The target was a treble clef zinc finger domain-containing protein from Coprococcus, possibly a single domain of a longer chain. Its site was a mostly helical surface that mixed aromatic and aliphatic side chains with charged ones, and the binder was a helical miniprotein of 70 residues.

Target sequence: MPINCCPTCHGNYPARIIDVINGEADCPYCSGRKALPGKISFAALHPDLMEDWDFIANYCLVNPDEILDTYSQKVWWNCKRSSEHKYPLSPADKVFYQKRHRESCPYCKGRRRKKKFF

Starting binder: SRRRRRLMLRALKEKVRRDPGAARRAEEVMRRHGMRASSIEEYLALLDRMEREAPAEFEAIMKLLMRAVQ

The predicted pose of the binder on its target:
Amino acid sequence: MPINCCPTCHGNYPARIIDVINGEADCPYCSGRKALPGKISFAALHPDLMEDWDFIANYCLVNPDEILDTYSQKVWWNCKRSSEHKYPLSPADKVFYQKRHRESCPYCKGRRRKKKFF
Amino acid sequence: SRRRRRLMLRALKEKVRRDPGAARRAEEVMRRHGMRASSIEEYLALLDRMEREAPAEFEAIMKLLMRAVQ
């Protein structure tokens, strides 16, 4: 199987050339089917969320450069407010909470500051 | 990537600074890997240099360290 180079992301993938020409094969990274480490992966797409990633707890669980931001299994996070708050949440849900500006730490959710608008 | 290596190193530093057991296990790993230093902070300084100068070696020892400080 020949190795194709995607003209957009420059990722390499195996496909028959005729299938690429006929549109029956395309770049698996740009199509969102497969992670491309360093370019199209949770870690590459969300460097800001990597600040909260629990590197020690997750090390033997999952590589953040080998998953997409649709990954639905729970991983471990550190809370920005307290070093004692570690919590499980999938990368997909973490992105969801970020987009909606919602607190993702379960220890802080019930204690949202009602007076944050002071 | 360098950003990921630096975030991993930051996580290690935070863990070993607050957990003496993790620090001792990390020192043992680094000693067995051939590194020599007189304190955990000196070992961490060697890791900083290794991250810059020998990233492949850094990633190899960091794999062992992440398991050791669990």

The site included target residues P47, M50, E51, F55, I56, Y59 and D65, which the binder approached with helices 1 and 4. Each step edited the running best binder, initially the starting design, and was compared with it. All structures and binding effects were computed, not measured, and could be mistaken.

The first step was R4E, in helix 1, where the binder's arginine lay against target F55 and P64 and hydrogen-bonded to N63. Put simply, R4E was predicted to make the binder stick far less tightly. The variant could not be placed reliably on the target, and it was dropped. Glutamate may have given up the arginine's contacts while bringing a negative charge near target D65.

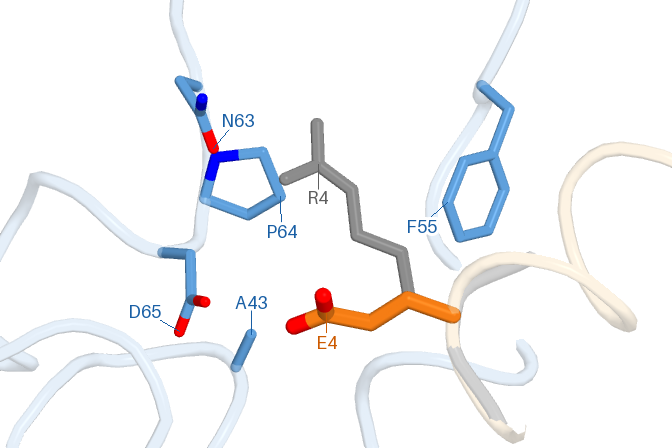
R4E is shown near target F55, N63, P64 and D65, with the old side chain gray, the new one orange and target residues blue. In every panel, a dashed line is a polar contact in that particular model; only those that persist from model to model count as bonds in the text.

Next came A11Y/K63R. Binder A11, in helix 1, grazed target F55 and I56, while binder K63, in helix 4, rested on target Y59. With this pair engineered in, the target was expected to find the binder a far looser partner, and neither edit was kept. No dependable binding geometry emerged. Tyrosine may have been too bulky for the alanine's space, although the two edits were not tested separately.

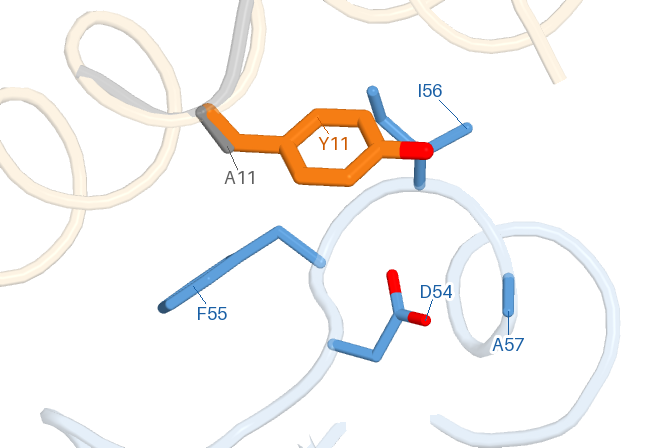
A11Y is overlaid on the earlier pose beside target D54, F55, I56 and A57.

R4K/K63R exchanged the binder arginine that touched target F55, N63 and P64, along with the lysine on target Y59. With these edits, the modelled association improved, and the variant became the running best. Binder K4 still lay on target F55 and formed a salt bridge with D65, whereas binder R63 only brushed target Y59. The new charge pair was a plausible source of the gain, but neither edit could be credited alone.

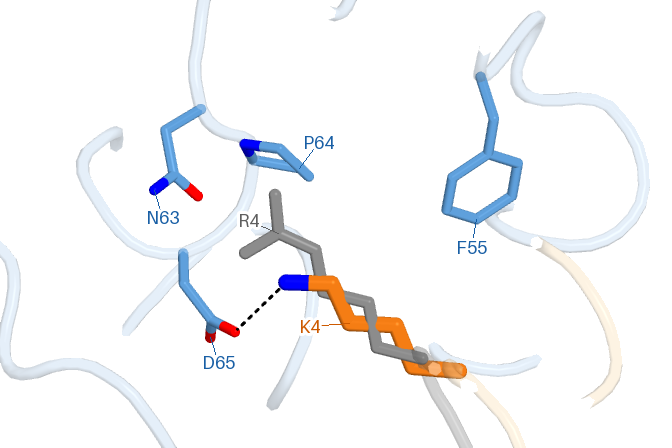
R4K is shown with target F55, N63, P64 and D65.

R3K changed a helix 1 arginine that leaned on target P47, hydrogen-bonded to its backbone and formed a salt bridge with E51. Engineered into the running best, it greatly loosened predicted binding, so R3 stayed. The variant's placement was too uncertain to reveal new contacts. Lysine kept the charge but lacked arginine's broad hydrogen-bonding group, which may have mattered in this version of the binder.

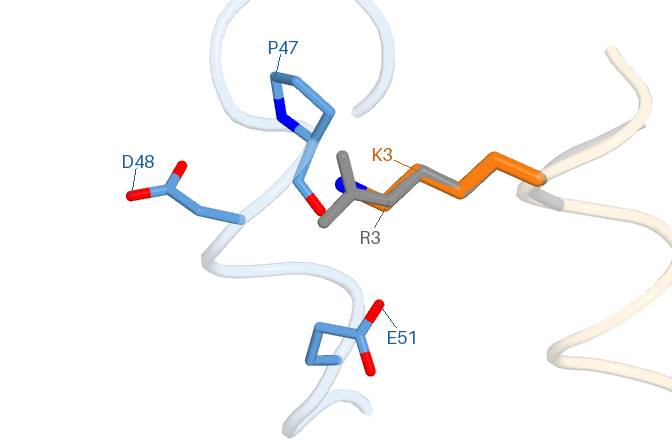
R3K is overlaid on the earlier pose near target P47, D48 and E51.

L7A shortened a helix 1 leucine that nestled against target M50, E51 and F55. The variant's computed engagement with the target faded sharply, and it was set aside. It had no well-defined position on the target. Alanine's lone methyl group probably could not cover the nonpolar surface that leucine had buried.

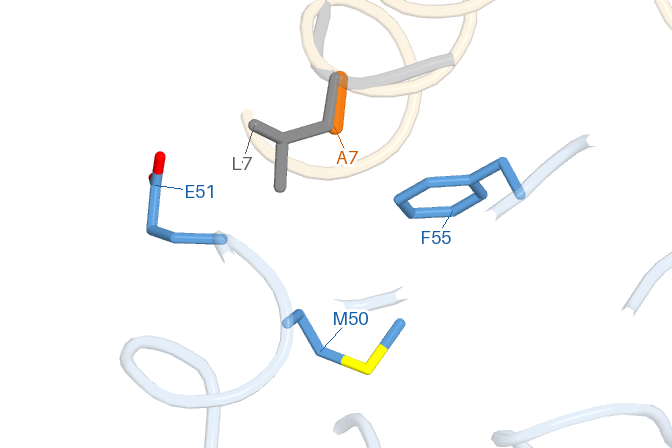
L7A is overlaid on the earlier pose with target M50, E51 and F55.

M8F/Q70W introduced two aromatic rings. Binder M8, in helix 1, touched target F55, and the binder's terminal Q70 lay against target I56 and hydrogen-bonded to its backbone. The pair was expected to weaken binding greatly and was discarded. No trustworthy complex was available to explain why. Either rigid ring might have fitted poorly where a flexible chain had been, or the hydrogen bond might have been lost.

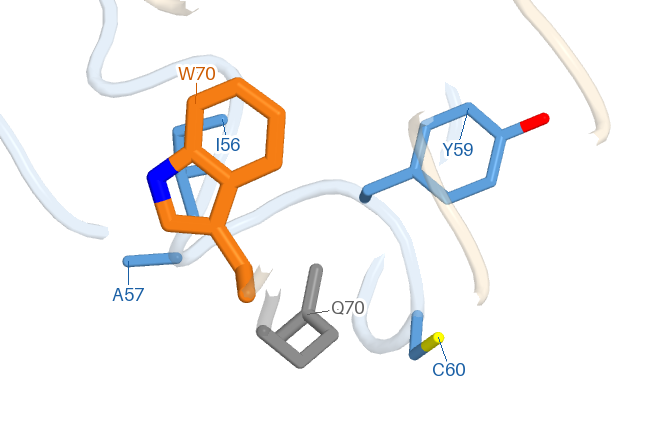
Q70W is overlaid on the earlier pose beside target I56, A57, Y59 and C60.

L7K/M66L altered both contacting helices, replacing the leucine on target M50, E51 and F55 and the helix 4 methionine on target I56 and Y59. In short, the edited binder was predicted to stick much less tightly, and the running best stood. Its contacts could not be assigned reliably. Together with L7A, the result suggested that binder position 7 needed a sizeable nonpolar side chain, though M66L may also have contributed.

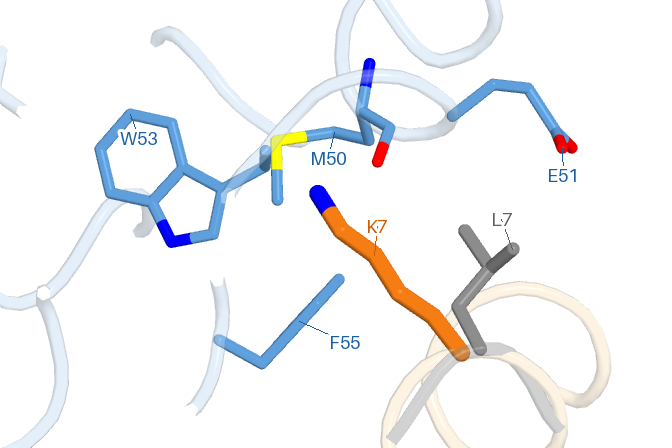
L7K is overlaid on the earlier pose with target M50, E51, W53 and F55.

R10K replaced a helix 1 arginine that held target E51 through both a salt bridge and a hydrogen bond to its backbone. The target was expected to find this variant a much looser partner, so it was not kept. Binder K10 made no lasting contact with the target. Positive charge alone was apparently insufficient, perhaps because lysine lacked the reach of arginine.

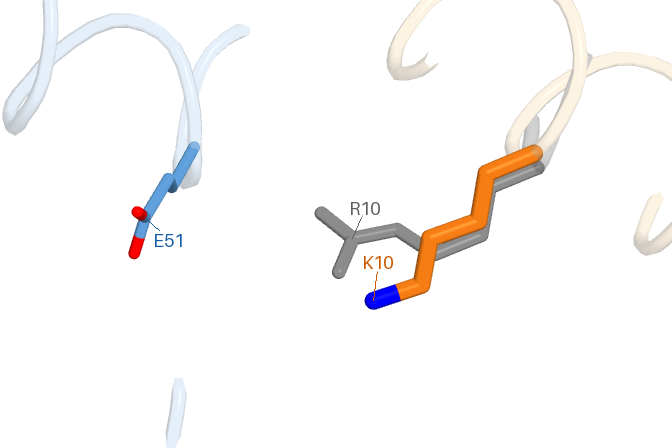
R10K is shown with target E51.

L46E put an acid in helix 3, in place of a leucine that had no persistent contact with the target. With L46E, the predicted association improved, and the edit was carried forward. Binder E46 made no steady contact either, so the interface did not explain the gain. One possibility was that a negative charge helped stabilize the fold of this very positively charged binder.

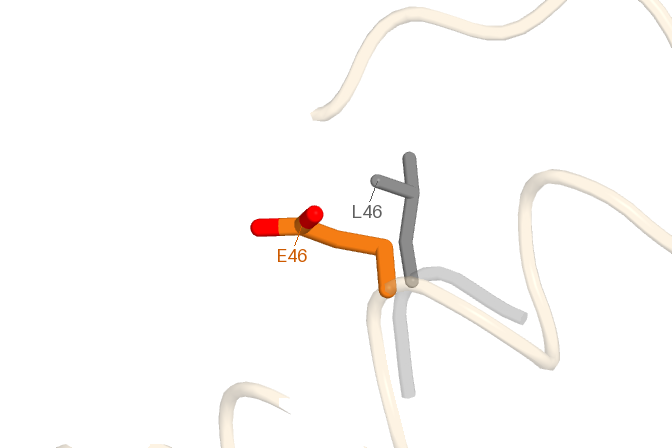
L46E is shown with no target residue close enough to draw.

K4L returned to helix 1, where the lysine touched target F55 and paired with D65. Introduced into the running best, the edit tightened modelled binding and was adopted. Binder L4 settled against target A43, M50, F55 and D65. Elsewhere, binder K15 gained packing on target I56 and binder M66 on target F55, while the binder lost R10's backbone hydrogen bond and V69's packing on target I56. Covering more nonpolar surface seemed to be worth more than the salt bridge, whose partners could also be solvated by water.

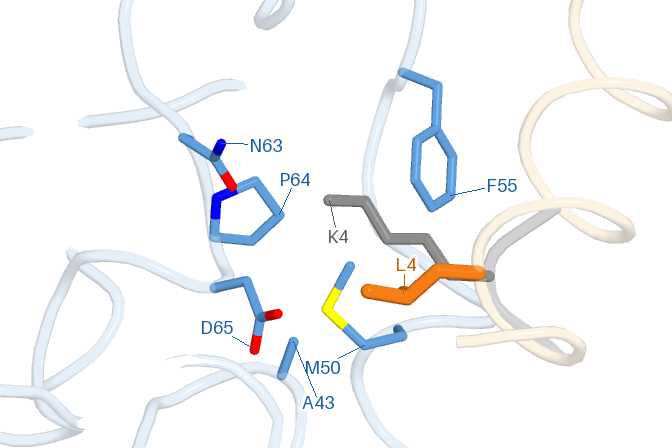
K4L is shown among target A43, M50, F55, N63, P64 and D65.

L4E then exchanged that leucine, with its contacts to target A43, M50, F55 and D65, for glutamate. This variant's predicted engagement faded, and leucine remained. Binder E4 sat close to the like charge of target D65. The binder's R63, V69 and Q70 picked up contacts, while its M66 lost target F55. Repulsion and lost nonpolar packing were the likely costs, consistent with R4E.

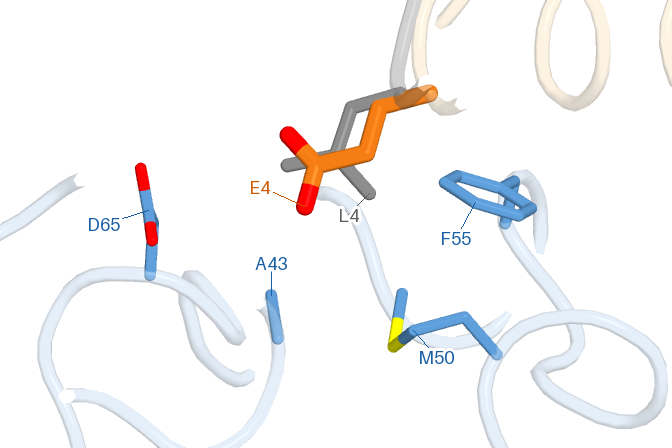
L4E is shown beside target A43, M50, F55 and D65.

M66H changed the helix 4 methionine that now spanned target F55, I56 and Y59. It was expected to weaken binding severely and was rejected. Histidine touched the same residues, binder R10 regained its backbone hydrogen bond, and binder A11 lost its packing on target I56. Keeping the same neighbours did not guarantee the same fit: a rigid, polar ring probably suited this greasy patch less well than flexible methionine.

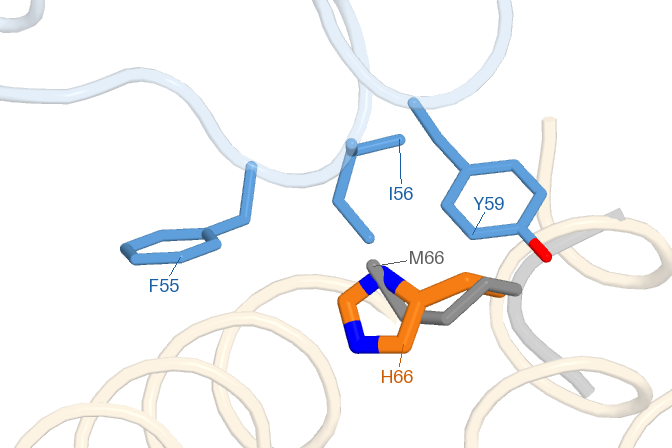
M66H is shown against target F55, I56 and Y59.

L4Y/L12F replaced two helix 1 leucines, the first lying on target A43, M50, F55 and D65 and the second just skimming I56. Put simply, the binder was predicted to stick about as before, and the running best was unchanged. Binder Y4 covered target A43, M50, F55 and P64, while binder F12 still hardly reached target I56. The binder also lost R3's backbone hydrogen bond and A11's packing on target I56. Position 4 appeared to accept an aromatic ring, though the two edits could have offset each other.

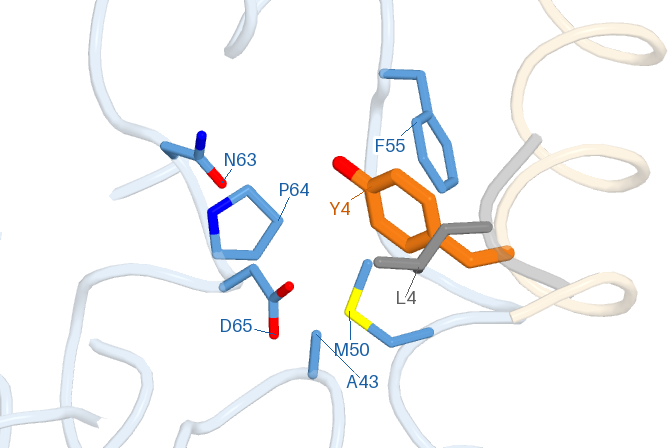
L4Y is shown among target A43, M50, F55, N63, P64 and D65.

L12M changed only the binder leucine that skimmed target I56. The target was expected to find this variant an essentially unchanged partner, and L12 was retained. Methionine made the same glancing contact, although binder R10 recovered its backbone hydrogen bond and binder V69 its packing on target I56. Position 12 was probably too peripheral for a similar side chain to matter much.

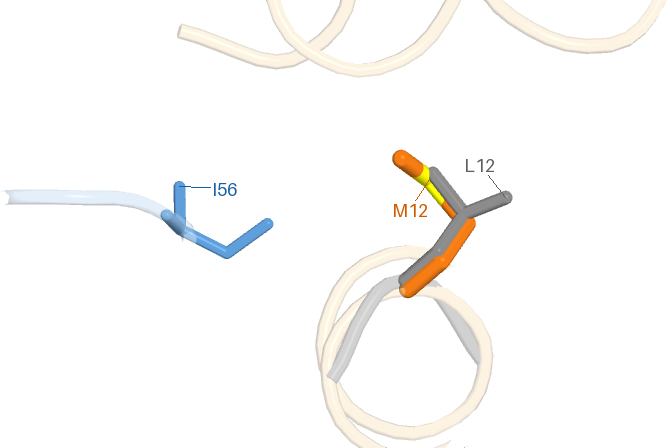
L12M is shown near target I56.

R10P/V69R replaced the helix 1 arginine paired with target E51 and a helix 4 valine at the fringe of target I56. With these edits, the computed association deteriorated greatly, and both were dropped. No reliable bound arrangement was found. Proline could not form the salt bridge and may have disrupted the helix, but harm from the new arginine could not be excluded.

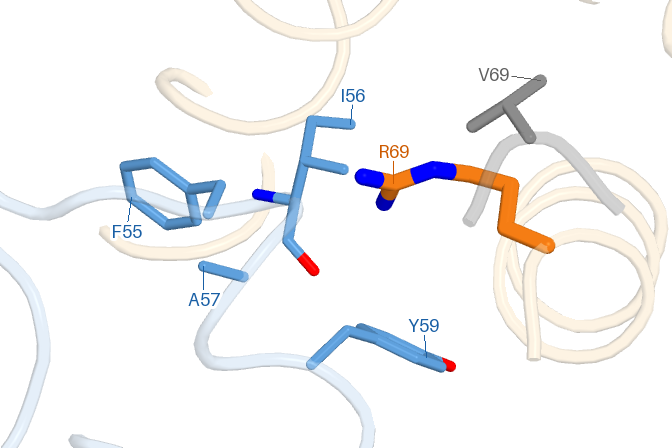
V69R is overlaid on the earlier pose beside target F55, I56, A57 and Y59.

R3K was tried again, now in a binder carrying L4 and E46, with R3 still touching target P47, bonding to its backbone and pairing with E51. Engineered into this running best, the edit roughly preserved predicted binding but was not adopted. Binder K3 kept the packing and the salt bridge, without the hydrogen bond. The contrast with the earlier attempt suggested that the intervening edits had made the binder less dependent on this arginine.

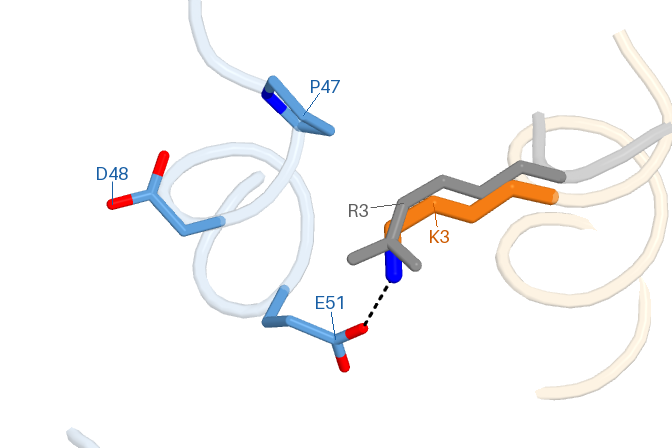
R3K is shown with target P47, D48 and E51.

The best design overall carried R4L/L46E/K63R relative to the start. It was predicted to bind far better than the starting binder, and its interface was modelled with confidence.

Final binder: SRRLRRLMLRALKEKVRRDPGAARRAEEVMRRHGMRASSIEEYLAELDRMEREAPAEFEAIMRLLMRAVQ

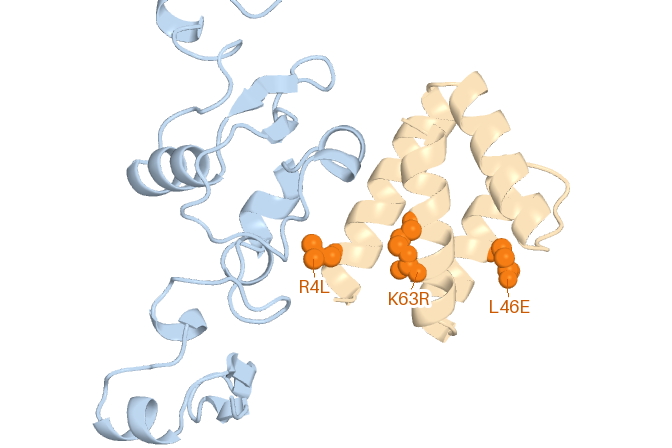
The whole final complex is shown with the target pale blue, the binder pale orange and the side chains that differ from the start as orange spheres.

Taken together, the predictions favored nonpolar coverage of target F55 and its neighbours. Binder L4 and L7 covered target M50 and F55, binder M8 and the small A11 also met F55, and binder M66 spanned target F55, I56 and Y59. Leucine did well at position 4, where tyrosine also seemed tolerable. Around this patch, the predictions favored positive side chains facing target E51: arginine at binder position 10, and arginine as the safer choice at position 3, where lysine served only in the later design. Glutamate at binder position 46 was favored without any steady target contact.

The predictions argued against an acid at binder position 4 near target D65, alanine at 7, lysine at 10 and histidine at 66. Less certainly, because those edits came in pairs, they also disfavored lysine at 7, leucine at 66, proline at 10, arginine at 69 and large aromatic rings at 8, 11 and 70.